# Reviewing an antibody Fv against a stress-response A/B barrel protein

This site asks a binder to satisfy exposed glutamates and backbone polar groups while fitting against helices and loops rich in small residues and prolines. Charged groups need partners to make up for the water they lose, yet the nonpolar patches between them need close contact. The target is a stress-response A/B barrel domain-containing protein from Micrococcales.

Target sequence: MTLRHVVSWKLNGETREERDEQAARAIAAIEPLRESVPTVRALDVRRNELFDGDNFDVTLIADFDDAEGLAVYAGHSEHLPVVALMKQITAARAASDFTV

Starting Fv: VH: EVQLVQSGAEVKKPGSSVKVSCKASGYGFSLYIFSWVRQAPGQGLEWMGEIRLLVDFTYYAQKFQGRVTITADESTSTAYMELSSLRSEDTAVYYCARLSRRSRTYFEYWGQGTLVTVSS VL: NFMLTQPHSVSESPGKTVTISCTRSSGKVKYYYVQWYQQRPGSAPTTVIYRNKDRASGVPDRFSGSIDSSSNSASLTISGLKTEDEADYYCQSSALYVNLRVFGGGTKLTVL

A model of the two together, with the target as the first chain:
């Protein structure tokens, strides 16, 4: 069983250039969680490439064995600085969790 | 070929403060995480906190919350740890260490250590 | 909060195998990566193992790490023991929020 955690963010930068810088910073902060949190089975974080301004700007797809693994990730001390950053640079967040 | 070079040994009186520096060589100072770990004579390793420059976030171990301040100066590629209200049990070697960028789980490089002696 | 408990000392002869244990008092060991550090007298520590079993650069393959969920512990195993392996060894792990990096008490390895 795989639990898929999907999160998308809309960045709060006023210009395309500002949002691109925010996205690069977010991706650099998130990607190492693949290696630092043992319950993460897979993690991919990407910049949106189409319909800039309409679509959300950054999307994370992360896989876990179960809800306990996701809870460990969510509360993990390595995750807290990422949460703090994303609160600072985003205007909106959407999340979905489902079995694949 | 990364080196972390720390400031020299210090002798301090109880109640004072000490500020230890850690100058990093190599590229990309602002992309890294710098931790501070101390070791009292004959004792084990004790993590004090770290600064995560990329995300502008500073972690402090609960034991040192309120007494330790960790900062960095990007223009000089130098991290700092300041410990206030010193007491005799703060006598230790203080290490800076740089985390692995990829996993952020381990200390890839260590400074040489700075002996801080607190005596009356 | 949690503790990592290591034996105070272990000893073994050159060429033999030694295992150093690191027992976690609360929370599941499988959820929080364990690192191992080597410290020789008068020197800064160096990393031997990270992420439970991965060797740091330059560390010989006779060093290995493992975890055991049933005993809630990690182990550092050194085979083909050499006199240069004589050092203090520390395990380290993490937990939720305020326990980002916690060290075990350390184990002195003597090679006789």
């Amino acid at each position: 069983m795989t639990l898929r955690h999907v999160v998308s963010w809309k960045l709060n930068g006023e210009t395309r250039e500002e949002r691109d810088e925010q996205a690069a910073r977010a991706i650099a902060a998130i990607e190492p969680l693949r290696e630092s949190v043992p319950t993460v089975r897979a993690l991919d974080v990407r910049r949106n490439e189409l319909f800039d301004g309409d679509n959300f700007d950054v999307t994370l797809i992360a896989d876990f064995d179960d809800a306990e693994g996701l809870a460990v990730y969510a509360g993990h001390s390595e995750h807290l600085p990422v949460v703090a950053l994303m609160k600072q640079i985003t205007a909106a967040r959407a999340a979905s969790d489902f079995t694949v | 070929e990364v080196q972390l070079v720390q400031s020299g040994a210090e002798v301090k009186k109880p109640g004072s403060s000490v500020k230890v520096s850690c100058k990093a060589s190599g590229y990309g100072f602002s992309l890294y995480i710098f931790s501070w770990v101390r070791q009292a004579p004959g004792q084990g390793l004790e993590w004090m906190g770290e600064i995560r420059l990329l995300v502008d976030f500073t972690y402090y171990a609960q034991k040192f919350q309120g007494r330790v301040t960790i900062t960095a100066d990007e223009s000089t590629s130098t991290a700092y740890m300041e410990l206030s209200s010193l007491r005799s049990e703060d006598t230790a070697v203080y290490y800076c260490a740089r985390l692995s960028r990829r996993s952020r789980t381990y200390f890839e490089y260590w400074g040489q250590g700075t002996l801080v002696t607190v005596s009356s | 909060n949690f503790m990592l408990t290591q034996p105070h000392s272990v000893s073994e002869s050159p060429g033999k195998t030694v295992t150093i244990s690191c027992t976690r008092s609360s929370g599941k060991v499988k959820y929080y990566y364990v690192q191992w550090y080597q410290q020789r007298p008068g020197s800064a520590p160096t990393t031997v193992i990270y992420r439970n079993k991965d060797r740091a650069s330059g560390v010989p393959d006779r060093f290995s790490g493992s975890i055991d969920s049933s005993s809630n512990s990690a182990s550092l195993t050194i085979s083909g023991l050499k006199t240069e392996d004589e050092a203090d060894y520390y395990c380290q792990s993490s937990a939720l929020y305020v326990n980002l990096r916690v060290f075990g008490g350390g184990t002195k390895l003597t090679v006789l």

All structures and binding effects here come from a computer model, not from measurement. Numbering is sequential along each chain and follows no antibody scheme. Binder residues are marked VH or VL.

At the start, CDR-H2 lies against target A28, A29 and the helix from L80 to L85, while CDR-H3 meets target P32, E35 and S36. CDR-L1 covers the surface around target P38 and V72, and CDR-L3 faces target G75 to E78. Each candidate is made from the working design, the best so far, and compared with it.

## VL L96A/Y97G

This pair brings a large predicted gain and becomes the working design. VL L96 rested on target G75, while VL Y97 only grazed target G75, S77 and L80. Alanine gives up the leucine's packing, but VL G97 forms a main-chain hydrogen bond with target G75, and VL A95 gains one with target S77. Less bulk and glycine's flexibility probably let the two backbones meet, although this candidate cannot separate the mutations.

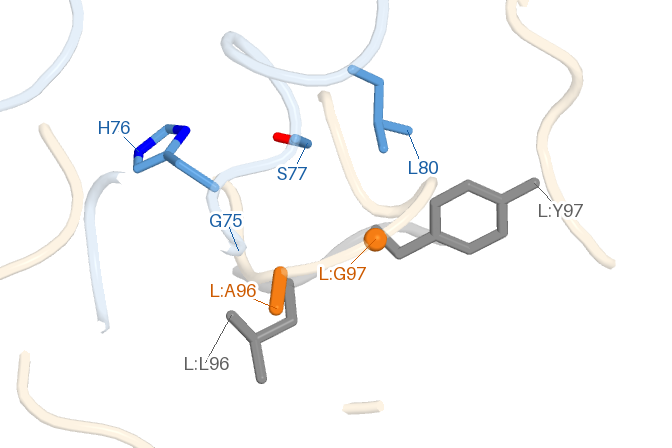
VL L96A/Y97G beside target G75, H76, S77 and L80, with old side chains gray, new ones orange and target residues blue. Each close-up shows one of several predicted models, with close polar atoms joined by dashes; the text counts only contacts that most of the models share.

## VL Y32F/R101I

Predicted binding is far weaker with these mutations, and neither is kept. VL F32 still lies against target H76 but loses the tyrosine's contact with target V72. VL R101 was at the edge of contact with target E78, whereas isoleucine finds no lasting partner. Removing a positive charge near a glutamate may be costly, but the missing hydroxyl could also contribute.

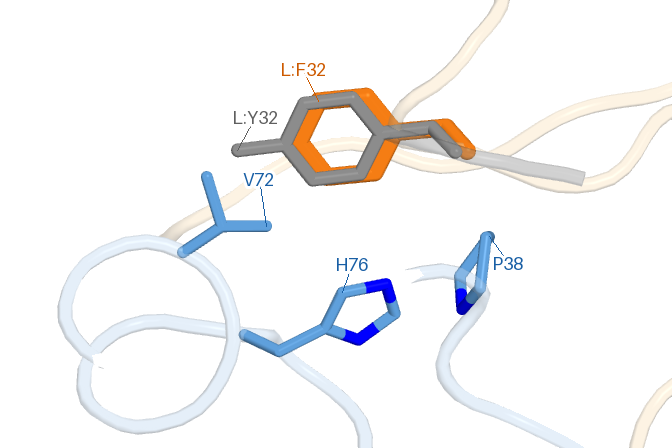
VL Y32F with target P38, V72 and H76.

## VL Y33N

VL Y33N ranks about level with the working design, which keeps its tyrosine. The ring lay across target S36, V37 and P38. Asparagine still touches the proline and hydrogen-bonds to the backbone of target E35 and S36, while VL R51 loses its bond to the E35 backbone. The new polar contacts seem to offset what is lost.

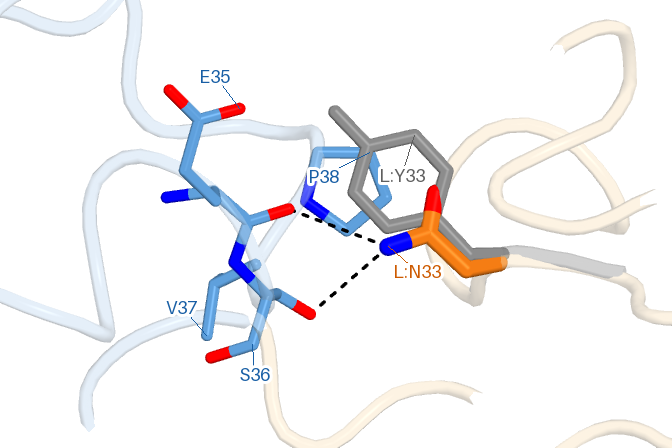
VL Y33N alongside target E35, S36, V37 and P38.

## VH R104P

Predicted binding hardly changes with VH R104P, and the mutation is left behind. Arginine and proline both pack against target P32, and proline also reaches target S36. At this stage, a compact nonpolar ring apparently serves as well as the long, charged side chain.

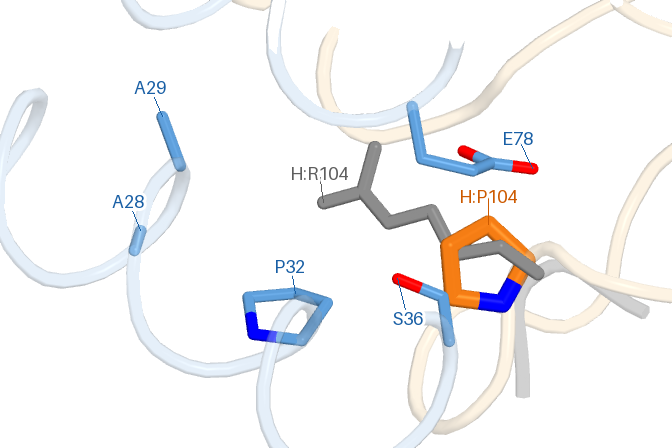
VH R104P with target A28, A29, P32, S36 and E78.

## VL S94Y/V98H

This candidate is a poorer predicted binder and is set aside. VL S94 only brushed target H76 and S77, whereas tyrosine presses against target H76 and E78. VL position 98 stays peripheral as either valine or histidine. Elsewhere, VL Y32 loses target V72 and VH F57 loses target L80. Added bulk may disturb the fit of CDR-L3, but either mutation could be responsible.

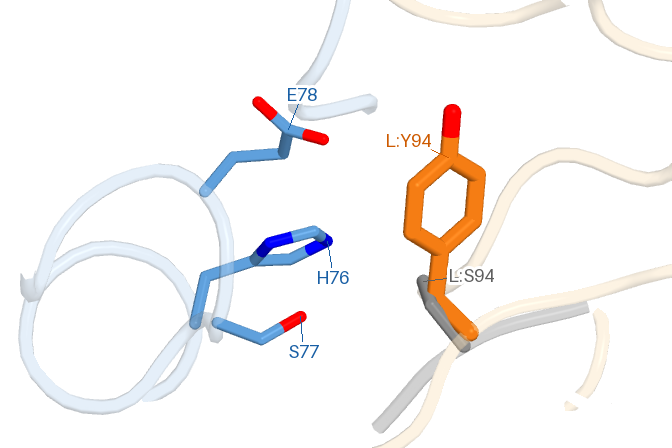
VL S94Y facing target H76, S77 and E78.

## VH S103T

VH S103T gives neither a clear predicted gain nor a loss, so serine stays. Threonine packs against target E35, which serine only skimmed. Its extra methyl group probably has little to offer an acidic side chain.

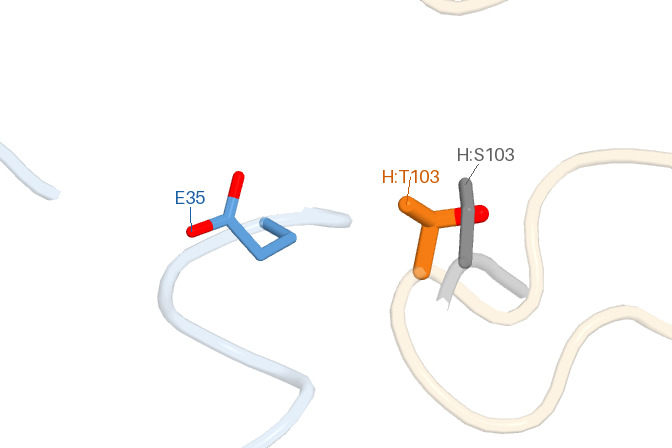
VH S103T next to target E35.

## VL G97N

VL G97N ranks worse, and the working design retains glycine. Both residues make the main-chain hydrogen bond with target G75, so that contact does not explain the difference. VH Y59 loses its packing on target S77, among other shifts. The loop may adopt a shape that is easier without a side chain here.

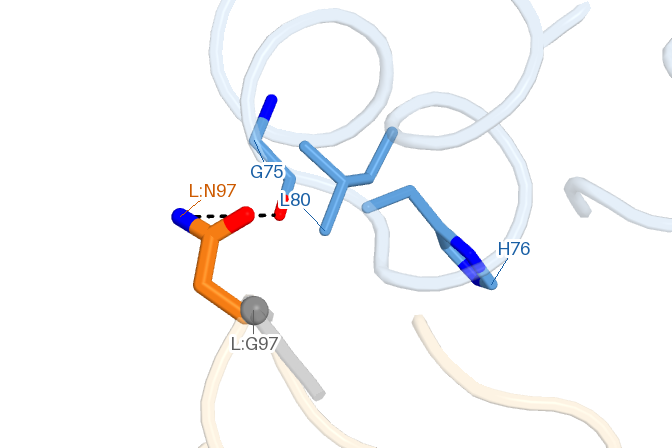
VL G97N near target G75, H76 and L80.

## VL G97S

Serine at the same position is a predicted loss and is not adopted. The main-chain bond to target G75 disappears, leaving only glancing contact with target G75, S77 and L80. Since asparagine keeps the bond and also ranks worse, glycine's conformational freedom is a likelier common explanation than the bond alone.

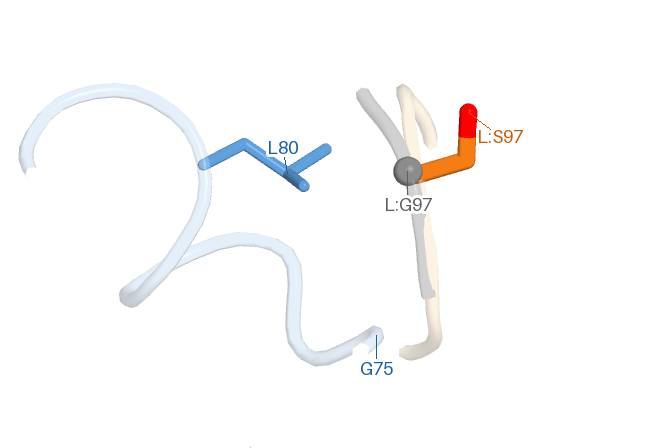
VL G97S near target G75 and L80.

## VL Y33K

With VL Y33K the Fv is a far poorer predicted binder, so tyrosine remains. The ring covered target S36, V37 and P38, but the modelled placement of lysine is too uncertain to assign contacts. Given that asparagine is tolerated, aromaticity seems optional. A long, charged chain may simply supply neither the ring's packing nor the amide's short-range hydrogen bonds.

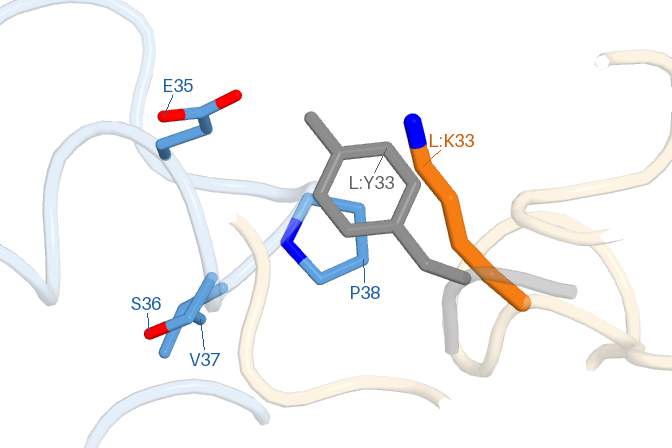
VL Y33K with target E35, S36, V37 and P38.

## VH R52W

Predicted binding is stronger with VH R52W, which joins the working design. Arginine formed a salt bridge with target E78, while tryptophan packs against both target E78 and P81. Nearby, VH L54 gains a backbone hydrogen bond to target R25 and VH V55 moves from target A29 to L85, though VH F57 loses target L80.

Aromatic faces pair well with proline rings, which plausibly outweighs the lost salt bridge. VL R101 also remains available to balance the glutamate's charge.

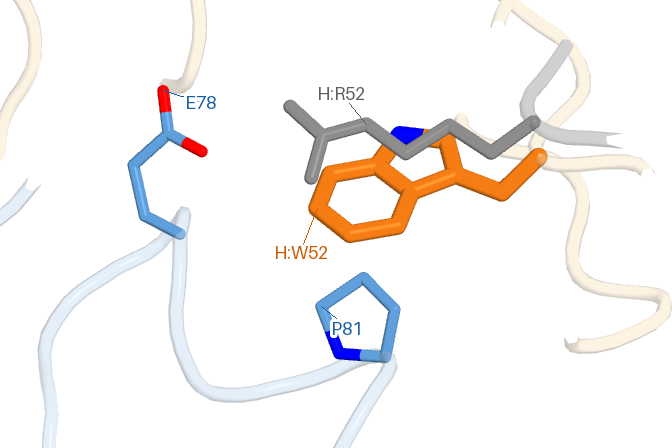
VH R52W beside target E78 and P81.

## VL Y31K/S94F

The pair ranks far worse and is dropped. VL Y31 lay against target T39, E68 and V72 and hydrogen-bonded to that glutamate. Lysine substitutes a salt bridge but loses target T39. VL F94 packs on target H76, which serine hardly reached, while VL A95 loses its main-chain bond with target S77 and VL L100 leaves target E78.

Both candidates with an aromatic residue at VL 94 rank worse, which suggests crowding, but neither tests that position alone.

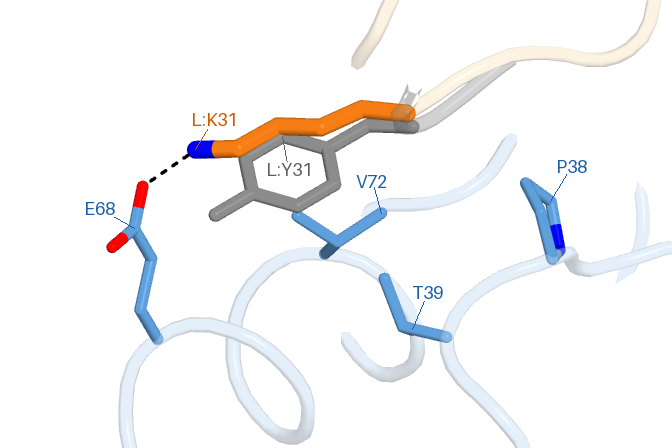
VL Y31K among target P38, T39, E68 and V72.

## VL R101K

VL R101K weakens predicted binding, and arginine is retained. In the current working design, VL R101 forms a salt bridge with target E78, which lysine scarcely reaches. VH R104 picks up a bridge to that glutamate, but the main-chain bond between VL A95 and target S77 is lost, as is VL L100's packing on target E78. Charge alone appears insufficient: arginine's reach and broad guanidinium group may also help position the loop.

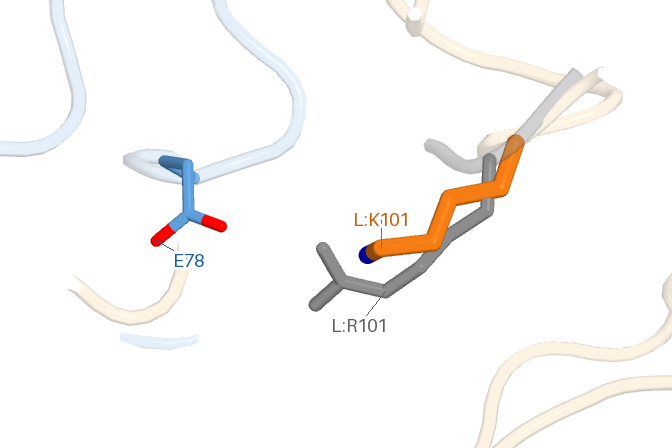
VL R101K opposite target E78.

## VL R51K

The ranking is essentially unchanged by VL R51K, which is not carried forward. Arginine lay along target E35 and hydrogen-bonded to its backbone, whereas lysine forms a salt bridge with its side chain. These ways of engaging the glutamate appear roughly equivalent.

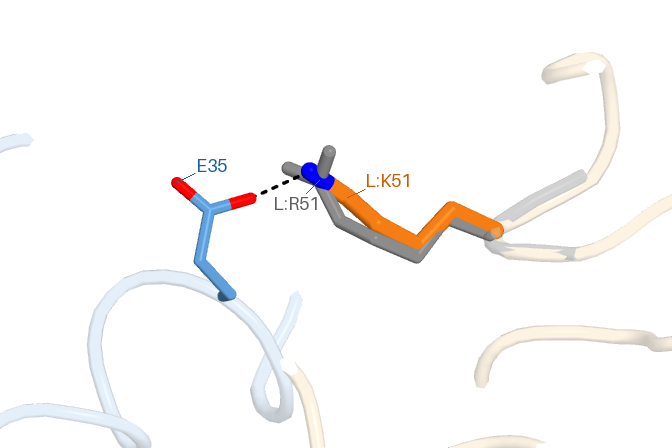
VL R51K opposite target E35.

## VL L100A

VL L100A makes a better predicted binder and becomes the working design. Leucine packed against target S77 and E78, while alanine retains only a light touch on the serine. Meanwhile, VH R104 gains a salt bridge with target E78. Trimming a hydrophobic side chain beside the carboxylate probably makes room for a more suitable partner. That bridge also appears with VL R101K, so its benefit may depend on keeping the surrounding polar contacts intact.

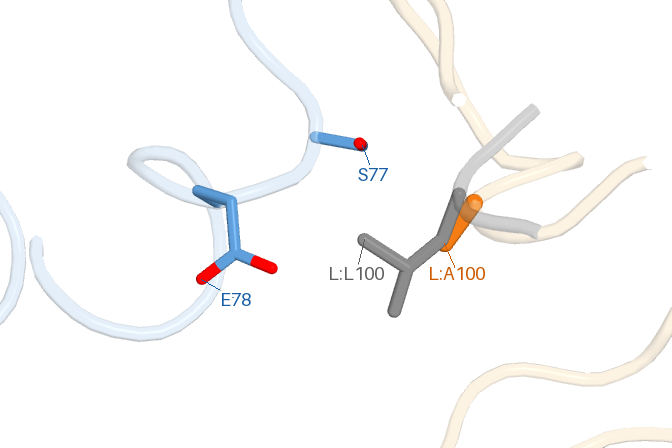
VL L100A beside target S77 and E78.

## VL Y31M

Predicted binding holds about steady with VL Y31M, and tyrosine stays. Methionine preserves packing on target E68 and V72 but gives up target T39 and the hydrogen bond to the glutamate. VL Y32 gains contact with target V72. The hydroxyl therefore looks dispensable when nonpolar packing is maintained.

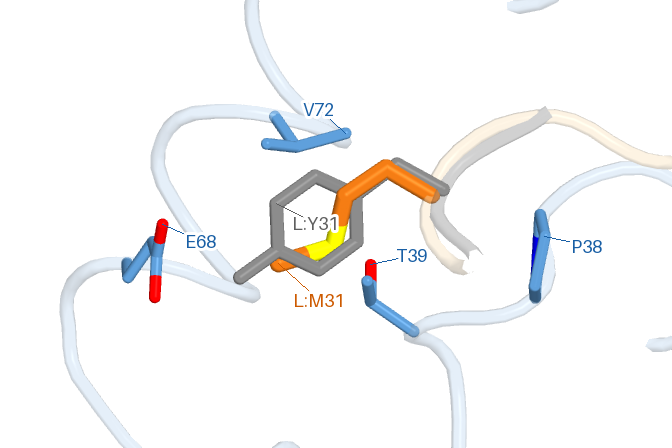
VL Y31M with target P38, T39, E68 and V72.

## VL A95N

VL A95N ranks about the same and leaves the working design unchanged. Alanine and asparagine make the same hydrogen bonds to target S77 through their main chain, which probably explains why the side chain matters little.

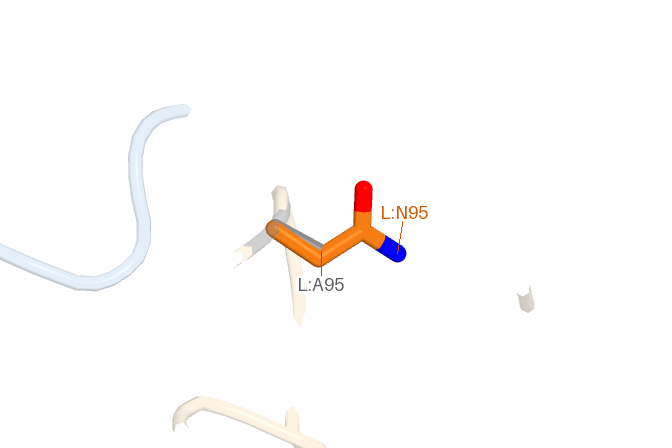
VL A95N, with no target residue near enough to be drawn.

## What this target wants from a binder

The best design overall combines VH R52W with VL L96A/Y97G/L100A and is a far better predicted binder than the start. Its interface is modelled with confidence, though real binding is untested.

Final Fv: VH: EVQLVQSGAEVKKPGSSVKVSCKASGYGFSLYIFSWVRQAPGQGLEWMGEIWLLVDFTYYAQKFQGRVTITADESTSTAYMELSSLRSEDTAVYYCARLSRRSRTYFEYWGQGTLVTVSS VL: NFMLTQPHSVSESPGKTVTISCTRSSGKVKYYYVQWYQQRPGSAPTTVIYRNKDRASGVPDRFSGSIDSSSNSASLTISGLKTEDEADYYCQSSAAGVNARVFGGGTKLTVL

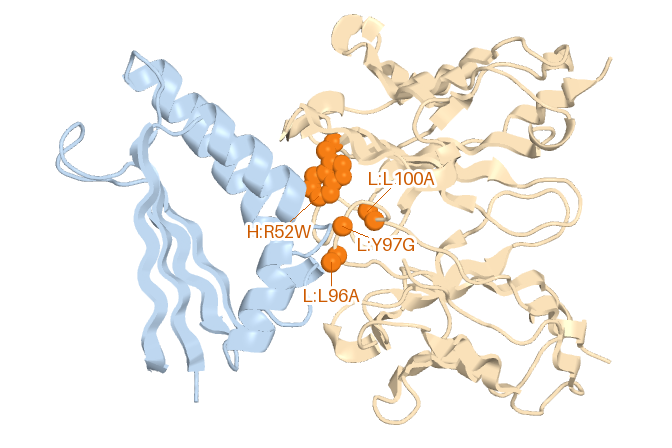
The whole final complex, with the target pale blue, the binder pale orange and side chains that differ from the start as orange spheres.

The predictions favor a compact CDR-L3 whose backbone can approach target G75 and S77. Glycine is preferred to asparagine or serine at VL 97, and alanine to leucine at VL 100. VL 95 bonds through its main chain and accepts alanine or asparagine. VL A96 belongs to this arrangement, but its own contribution is unknown.

Around target E78, they favor arginine at VL 101 and tryptophan at VH 52, which also covers target P81. VH L54, V55, F57 and Y59 extend the modelled packing across the helices, while VH R102 and VL K28 pair with target E35 and E68, respectively, though none of these is varied. VH R104 ends up paired with target E78, so its earlier tolerance of proline may no longer hold.

Other positions allow a choice: tyrosine or methionine for packing at VL 31, a ring or a short amide at VL 33, arginine or lysine at VL 51, and serine or threonine at VH 103. The predictions argue against lysine at VL 33 or VL 101. On the weaker evidence of paired mutations, they also discourage aromatic bulk at VL 94 and removing the charge at VL 101.